User: A tryptophan lines the site where a 77-residue minibinder lays a strand against my target, peptidyl-tRNA hydrolase from Sordariomycetes.

The target sequence is: MITPFSGHFALSALQKMFPQEHPPFTSQRFGRKATLASVGRKYVLLQCPTLMNVSGPWVAAAWKGMLADEGLKPPQLPLILVHDDLEEDPGVVKIKKWSSSHRGHNGVKSTHASLVAAQYPGALWARITIGIGRPDARDRTTVSDHVLRKMTQMEKSTIQDQSAPALFQALLNLERSWS

The starting design is: RKYRDEDSDGGYVGESFGPDFSLVSDEKFMAFSRQDKFELLALMADDVGETLTREQFDAMSDEEWLALFQRLKKKII

Backbone model:
């Protein structure tokens, strides 16, 4: 594995936190690609199988495919992107409006290009950010290492003990705001 | 019952993203382990509709790995 991303790991940790046991991640087809997915009664958790820079077409295909396959309208399948945030400290989790600035995040940028809110009136889309911090050094190599490096045991513990519980609470807050 | 809660009209989808290859310079790529080079190239190839097998990868030189990385990066961007 080249680099475990905090978002993927956070979803894996979240999967274990649901009061009713949520299925383990297995390979299933979404967006016409083999995708690691945990399909529960209420939540479908997907780890995007593409490179971040080209994720938008996949996200759109997966979401629209689920609407079509299940006969759902956009408000019946809220979409939440869970992604890293270099501007927040590790352990910090925040809800963001879908349209708020992507701050150079290439996955969000790609997805904004592929899912335009005006085309889906009533769609309930949101983002949740997982703080991972920014490297101390300013050079590009250090930033690349920070984002793409394998996680340390301490970073895994932070995500399991702080970020995942906060992510679960953020999901509850979004449910409440959208009901 | 797939993406539907029987007590509501539907379910929720949470998604996370894969690696951002745009943060990987040519120099950084060449410093990757052999296995990490293969994993990144295979993923990049798949995203543009190509396939890179382990056998093909193992038959390539370091220069060919870099050239492939540059070519795939160009096709994706």
């Amino acid at each position: 594995m080249i680099t475990p991303f905090s978002g993927h790991f956070a979803l894996s940790a979240l999967q274990k936190m649901f009061p009713q046991e949520h299925p383990p991640f297995t390979s299933q087809r979404f967006g016409r690609k083999a995708t690691l997915a945990s399909v529960g009664r209420k939540y479908v958790l997907l780890q995007c199988p593409t490179l971040m820079n080209v994720s938008g077409p996949w996200v759109a295909a997966a979401w629209k495919g689920m609407l079509a396959d299940e006969g759902l309208k956009p408000p019946q399948l809220p979409l939440i992107l869970v992604h890293d945030d270099l501007e927040e400290d590790p352990g910090v989790v925040k809800i963001k409006k879908w349209s708020s600035s992507h701050r150079g995040h290439n996955g969000v940028k790609s997805t904004h290009a592929s899912l335009v809110a005006a085309q889906y009136p009533g769609a309930l889309w949101a983002r949740i950010t997982i703080g991972i911090g920014r490297p101390d050094a300013r050079d590009r190599t250090t930033v690349s290492d920070h984002v793409l490096r394998k996680m340390t045991q301490m970073e895994k513990s932070t995500i399991q003990d702080q970020s995942a519980p906060a992510l679960f609470q953020a999901l509850l807050n979004l449910e409440r705001s959208w009901s | 019952r797939k993406y539907r809660d029987e007590d509501s009209d539907g379910g929720y989808v949470g998604e996370s993203f894969g690696p951002d290859f745009s943060l990987v310079s040519d120099e950084k790529f060449m410093a990757f382990s052999r296995q990490d080079k293969f994993e990144l190239l295979a993923l990049m190839a798949d995203d543009v509709g190509e396939t890179l097998t382990r056998e093909q990868f193992d038959a390539m030189s370091d220069e060919e790995w870099l050239a492939l990385f540059q070519r795939l990066k160009k096709k994706i961007i």

How should I read the trials?

Model: Every structure and binding effect here is computed, so however believable it seems, none is a measurement. Each trial makes one or more swaps in the current lead, the best design so far, and is compared with it.

User: What happens with aspartate in place of Glu15 and tyrosine in place of Phe17?

Model: Predicted binding is reduced, so the start remains the current lead. The binder's Glu15 lies on its strand against target Leu46, Trp58, Val59 and Leu79, while Phe17, in the following loop, nestles among target residues including Met52, Leu81 and His105. The variant cannot be placed reliably, and neither swap can be blamed alone.

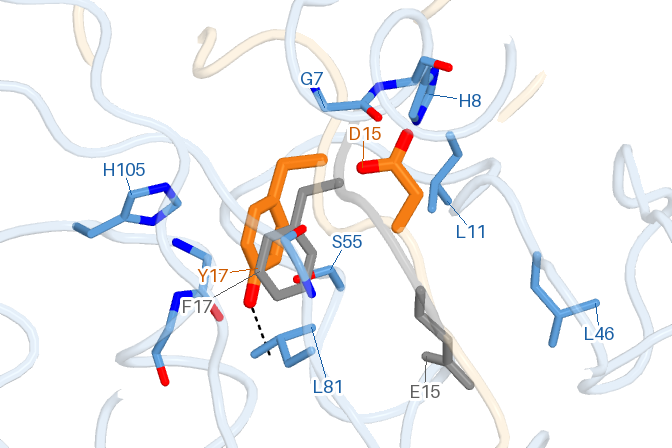
Aspartate in place of Glu15 and tyrosine in place of Phe17, with old side chains gray, new ones orange, and target residues including Leu46, Leu81 and His105 blue. The close-ups each come from a single predicted structure, whose polar contacts are dashed; the text goes by what most predictions agree on, which may be fewer bonds.

User: And isoleucine in place of Pro19?

Model: It outperforms the start in silico by a wide margin and becomes the current lead. This loop position keeps its backbone hydrogen bond to target Met52, but its side chain trades target Phe5 and Leu51 for Ile2, Pro4 and Leu148. Binder Lys28 also reaches that leucine. Joining these nonpolar groups may outweigh losses elsewhere, including the salt bridge from binder Asp47 to target Lys33.

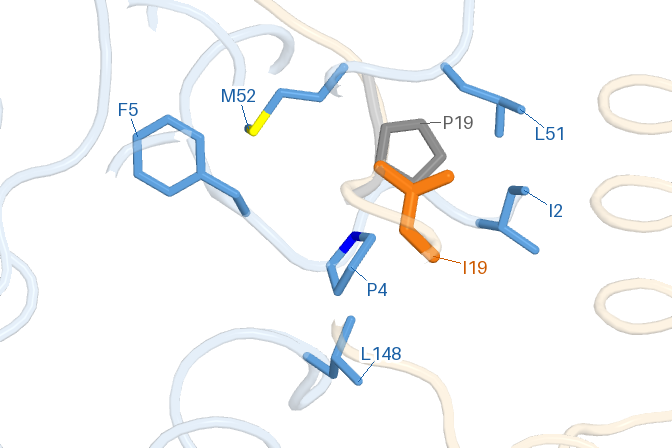
Isoleucine in place of Pro19, with target Ile2, Pro4, Phe5, Leu51, Met52 and Leu148.

User: How does tyrosine in place of Lys28 fare?

Model: It is predicted to be strongly deleterious. Lys28, in the binder's first helix, forms a salt bridge with target Asp145 and leans on target Leu148. Tyrosine cannot supply that positive charge, a plausible cause, though the variant has no dependable bound model.

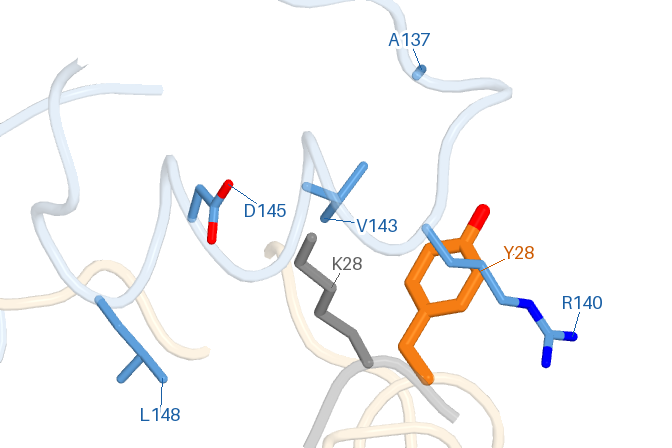
Tyrosine in place of Lys28, near target Arg140, Asp145 and Leu148.

User: What about methionine in place of Ile19?

Model: That is inferior by the score, so isoleucine stays. Methionine touches the same target residues, Ile2, Pro4 and Leu148, and keeps the backbone bond to target Met52. The contacts do not explain the difference.

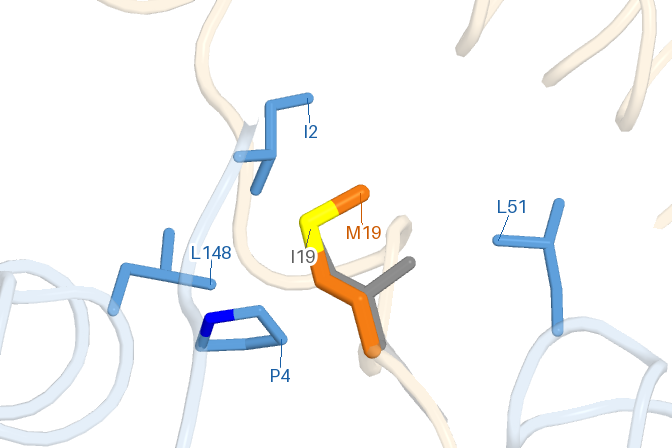
Methionine in place of Ile19, with target Ile2, Pro4, Leu51 and Leu148.

User: What does leucine in place of Ser16 do?

Model: Predicted binding is greatly reduced. This strand serine fits against target Gly7, His8 and Leu11, hydrogen bonds to the histidine, and pairs its backbone with target Leu46 and Cys48. With leucine the binder shifts, and the residue meets target Cys48, Leu81 and Gly107, pairing with Val82 instead. The original spot seems to suit a small polar group.

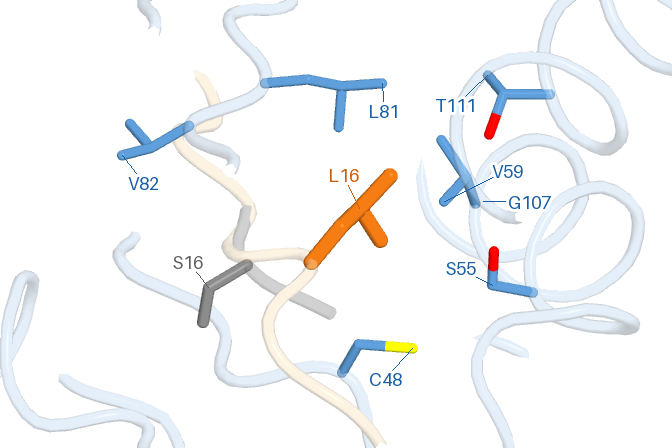
Leucine in place of Ser16, with target Cys48, Leu81, Val82 and Gly107.

User: And leucine in place of Asp36?

Model: It underperforms badly in silico. Asp36, in the binder's second helix, touches target Ile2 and makes a salt bridge with target Lys150. Leucine is similar in size but uncharged, so the missing bridge may matter, although no trustworthy pose emerges.

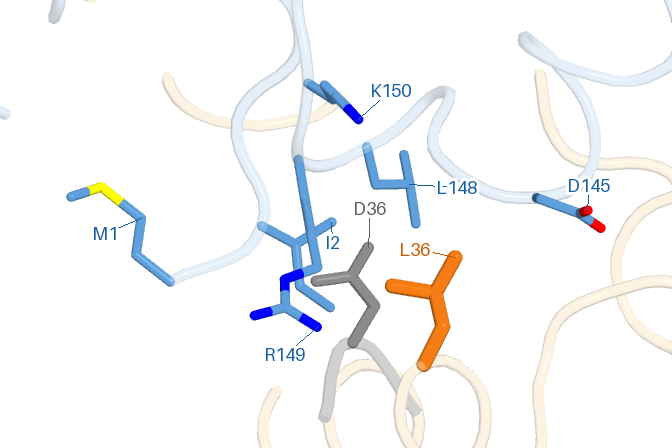
Leucine in place of Asp36, near target Met1, Ile2 and Lys150.

User: Suppose glutamine in place of Glu6 comes with tyrosine in place of Phe17?

Model: The pair is far inferior by the score. Glutamine removes the charge with which binder Glu6, in a loop, pairs with target Arg41. Tyrosine adds a hydroxyl to a ring already surrounded by target Met52, Leu81, His83 and His105. Both variants carrying this tyrosine lack a reliable pose, which hints at crowding, but neither isolates it.

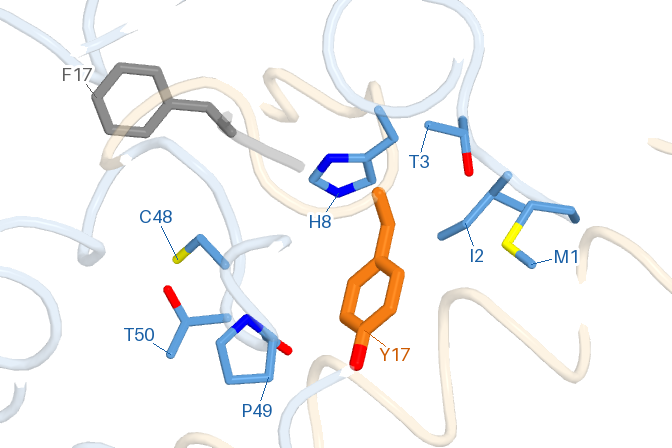
Tyrosine in place of Phe17, overlaid on the earlier design's pose, with target His8, Cys48 and Pro49.

User: What comes of valine in place of Asp5?

Model: The swap is predicted to be highly deleterious. Binder Asp5 rests against target Lys42 from a loop, and valine leaves the complex uncertain. An acid may suit that basic neighbor, but this contact hardly explains so large an effect.

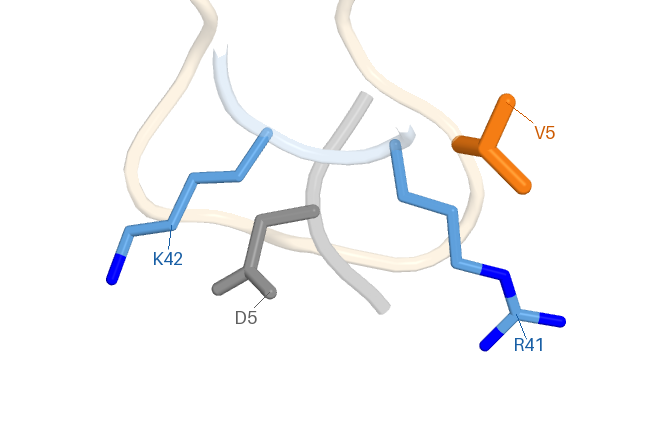
Valine in place of Asp5, overlaid on the earlier design's pose, with target Arg41 and Lys42.

User: How about serine in place of Gly11 and aspartate in place of Phe21?

Model: Predicted binding is sharply reduced. In the current lead's loops, Gly11 bonds to the backbone of target Gln76, and Phe21 covers target Leu51 and Asn53. Serine might restrict the backbone, and aspartate would put charge beside a leucine. With two swaps and no credible pose, both remain guesses.

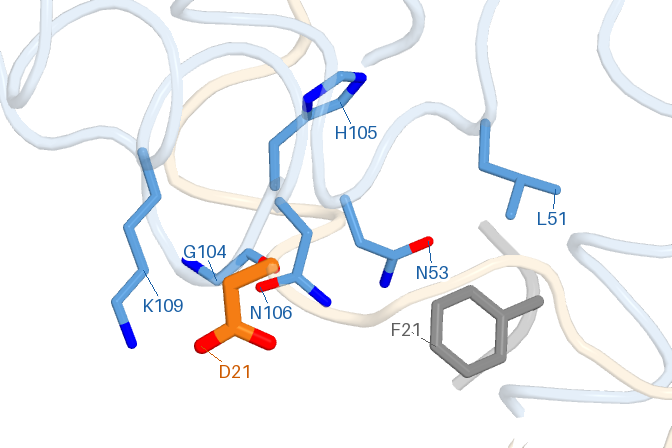
Aspartate in place of Phe21, overlaid on the earlier design's pose, with target Leu51, Asn53 and Asn106.

User: And tryptophan in place of Gly14?

Model: It underperforms in silico. Binder Gly14 pairs through its backbone with target Val44 and Leu46. Tryptophan keeps those strand bonds and adds contacts with a nonpolar cluster including target Leu45, Ile80, Val82 and Ile128. The extra contact does not pay, perhaps because fitting the ring causes strain.

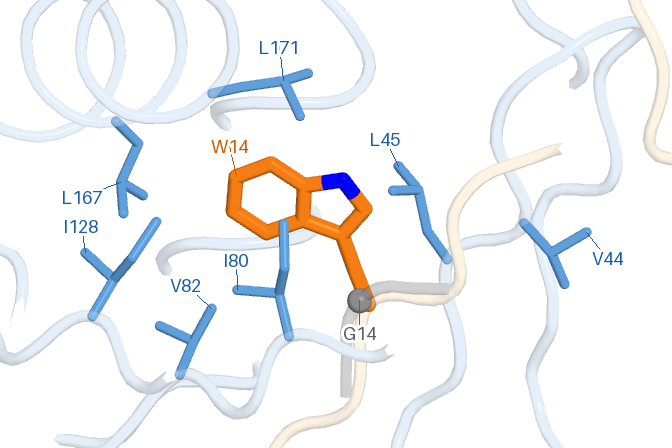
Tryptophan in place of Gly14, among target Leu45, Ile80, Val82 and Ile128.

User: What about phenylalanine in place of Arg4 with isoleucine in place of Glu15?

Model: This combination is predicted to be beneficial, and both swaps enter the current lead. Binder Arg4 bonds to the backbone at target Arg41 and Glu70, whereas phenylalanine reaches from that loop onto a patch including target Val44, Met66, Leu72 and Leu77. Binder Ile15 preserves the strand pairing and the contacts with target Leu46, Trp58 and Leu79, adding Val59. Both plausibly match greasy surroundings, but their contributions cannot be separated.

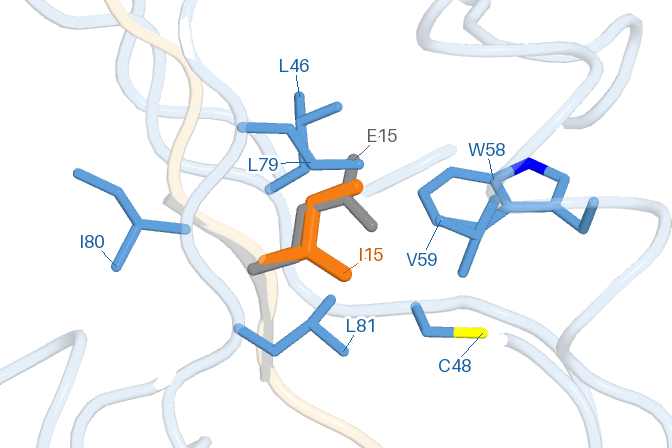
Isoleucine in place of Glu15, with target Leu46, Trp58, Val59 and Leu79.

User: How does tyrosine in place of Asp36 compare?

Model: By the score it is inferior. The salt bridge to target Lys150 disappears, and the ring only grazes target Pro4. Binder positions 19, 36 and 40 all lose contact with target Ile2. Together with the leucine result, this suggests a preference for the acid.

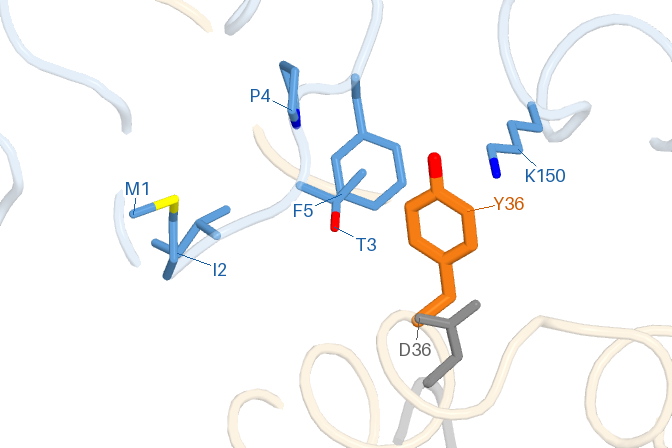
Tyrosine in place of Asp36, near target Ile2, Pro4 and Lys150.

User: And arginine in place of Ile15?

Model: Predicted binding is much reduced. Isoleucine sits among target Leu46, Trp58, Val59 and Leu79, where a long, charged side chain is probably hard to bury. The variant's placement is too uncertain to confirm that.

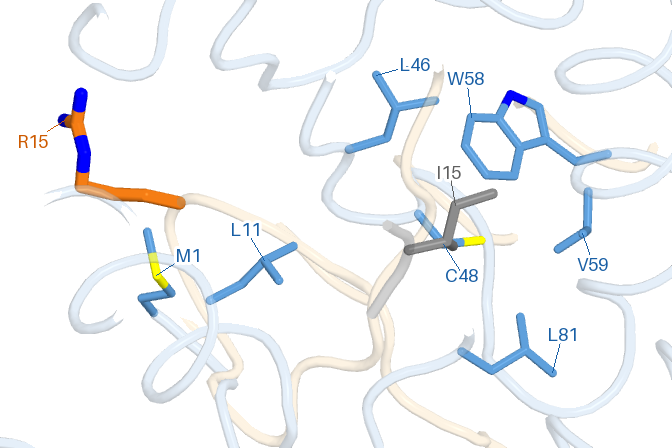
Arginine in place of Ile15, overlaid on the earlier design's pose, with target Leu46, Trp58 and Val59.

User: What follows from glycine in place of Asp20?

Model: It underperforms severely in silico. This loop aspartate hydrogen bonds to target Asn53 and Asn106 and lies against target Met52. Glycine merely brushes the target's Met52 and Asn53, so the loop probably loses a polar anchor and may also grow floppier.

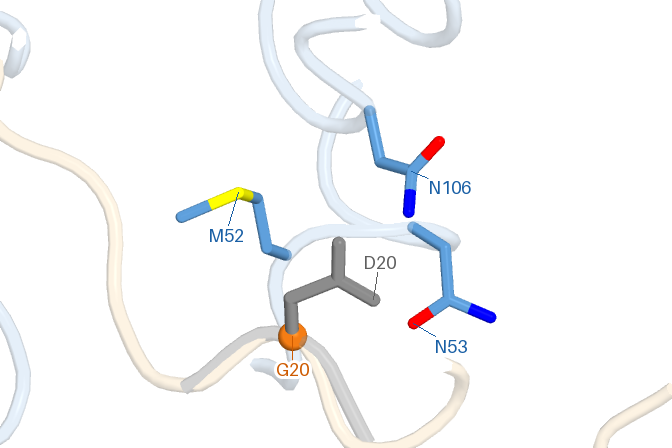
Glycine in place of Asp20, with target Met52, Asn53 and Asn106.

User: What about proline in place of Leu43?

Model: That is predicted to be deleterious. Leu43, in the binder's second helix, contacts target Leu51, while proline scarcely reaches target Pro49. Binder Asp47 gains polar contacts, but lost packing and proline's tendency to disrupt helices may count for more.

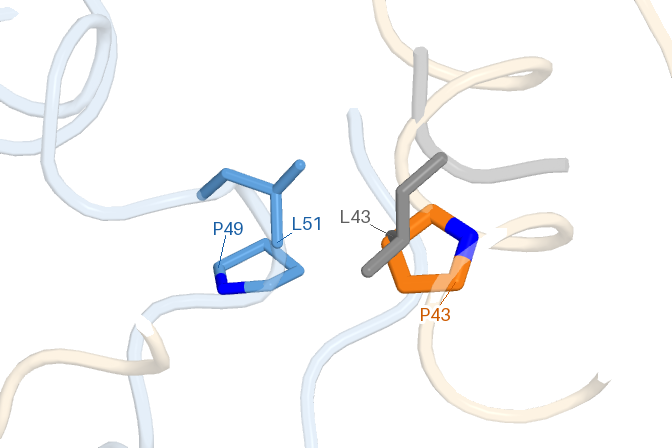
Proline in place of Leu43, with target Pro49 and Leu51.

User: And glutamate in place of Lys28 with glutamine in place of Ile76?

Model: The variant is far inferior by the score. Binder position 28 gives up target Asp145 and Leu148 for Val143, and binder Asp20 and Phe21 lose hydrogen bonds to target Asn53. Position 76, in the binder's fourth helix, only skims the target either way. Charge reversal is the likelier cause, consistent with the tyrosine trial at 28, though it is not isolated.

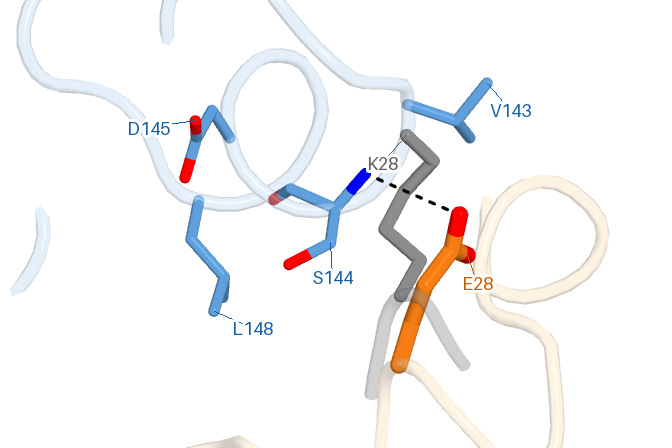
Glutamate in place of Lys28, near target Val143, Asp145 and Leu148.

User: How does leucine in place of Phe21 do?

Model: Predicted binding is improved, making this the current lead. Leucine keeps the contact with target Leu51 and the backbone bond to target Asn53, though it no longer packs against the latter, and binder Ser22 loses its bond there. Binder Leu43 and Asp47 gain contact with target Thr50, so the smaller side chain may let the second helix settle closer.

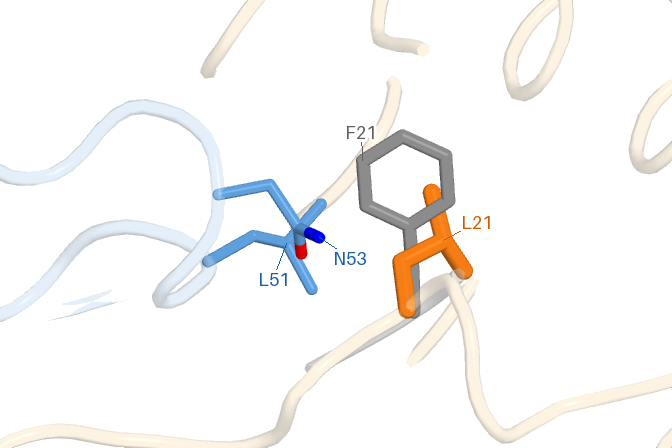
Leucine in place of Phe21, with target Leu51 and Asn53.

User: What about valine in place of Gly14 with leucine in place of Ser16?

Model: Together they underperform in silico and are not kept. The strand pairing survives, with valine adding contacts to target Tyr43, Leu45 and Ile80, and leucine to target Val82. However, the serine's hydrogen bond to target His8 is gone, as is the bridge from binder Asp36 to target Lys150. Either swap could be responsible, since bulk at each position also lowers the ranking alone.

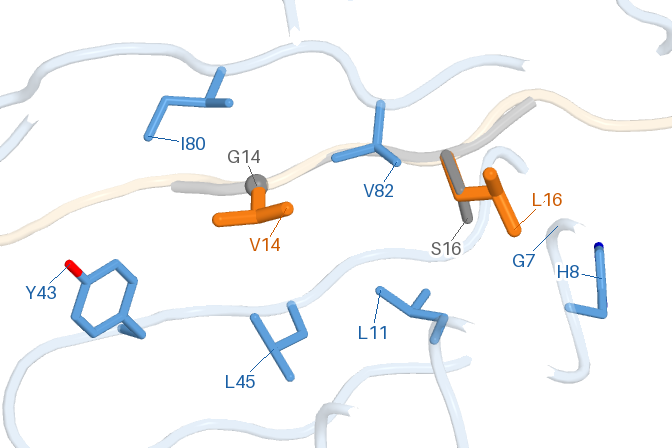
Valine in place of Gly14 and leucine in place of Ser16, with target His8, Tyr43, Leu45, Ile80 and Val82.

User: Which design ranks highest overall?

Model: The one with phenylalanine in place of Arg4, isoleucine in place of both Glu15 and Pro19, and leucine in place of Phe21. It is far superior to the start by the score, and its interface is predicted with confidence.

Its sequence is: RKYFDEDSDGGYVGISFGIDLSLVSDEKFMAFSRQDKFELLALMADDVGETLTREQFDAMSDEEWLALFQRLKKKII

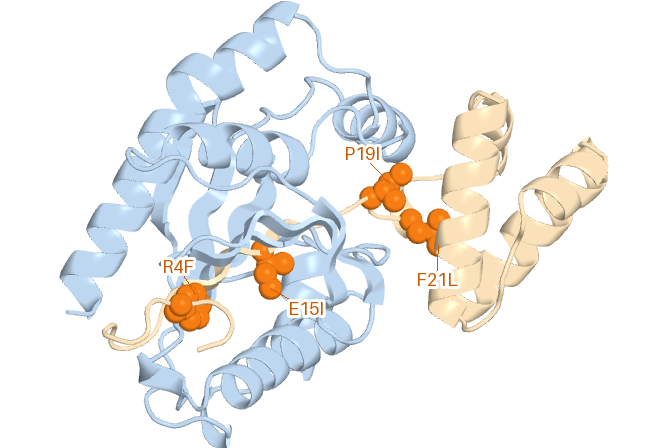
The whole final complex, with the target pale blue, the binder pale orange and side chains that differ from the start as orange spheres.

User: So what does this target want from a binder?

Model: The predictions favor a strand, binder residues 12 to 16, whose backbone pairs with target Val44, Leu46 and Cys48 on one side and Ile80 and Val82 on the other. Along it they prefer glycine at 14 and serine at 16, beside target His8. Isoleucine at 15, against target Trp58, is favored jointly with phenylalanine at 4, near target Met66.

In the loop after the strand, the preferred binder keeps Phe17 and the hydrogen-bonding Asp20, with aliphatic side chains at 19 and 21: isoleucine toward target Ile2 and Leu148, and leucine toward target Leu51. From the helices, the predictions favor a positive charge at 28 for target Asp145, an acid at 36 for target Lys150, and leucine at 43.

They disfavor bulk at binder positions 14 and 16, arginine at 15, valine at 5, proline at 43, and removing the polar anchors at 20, 28 and 36.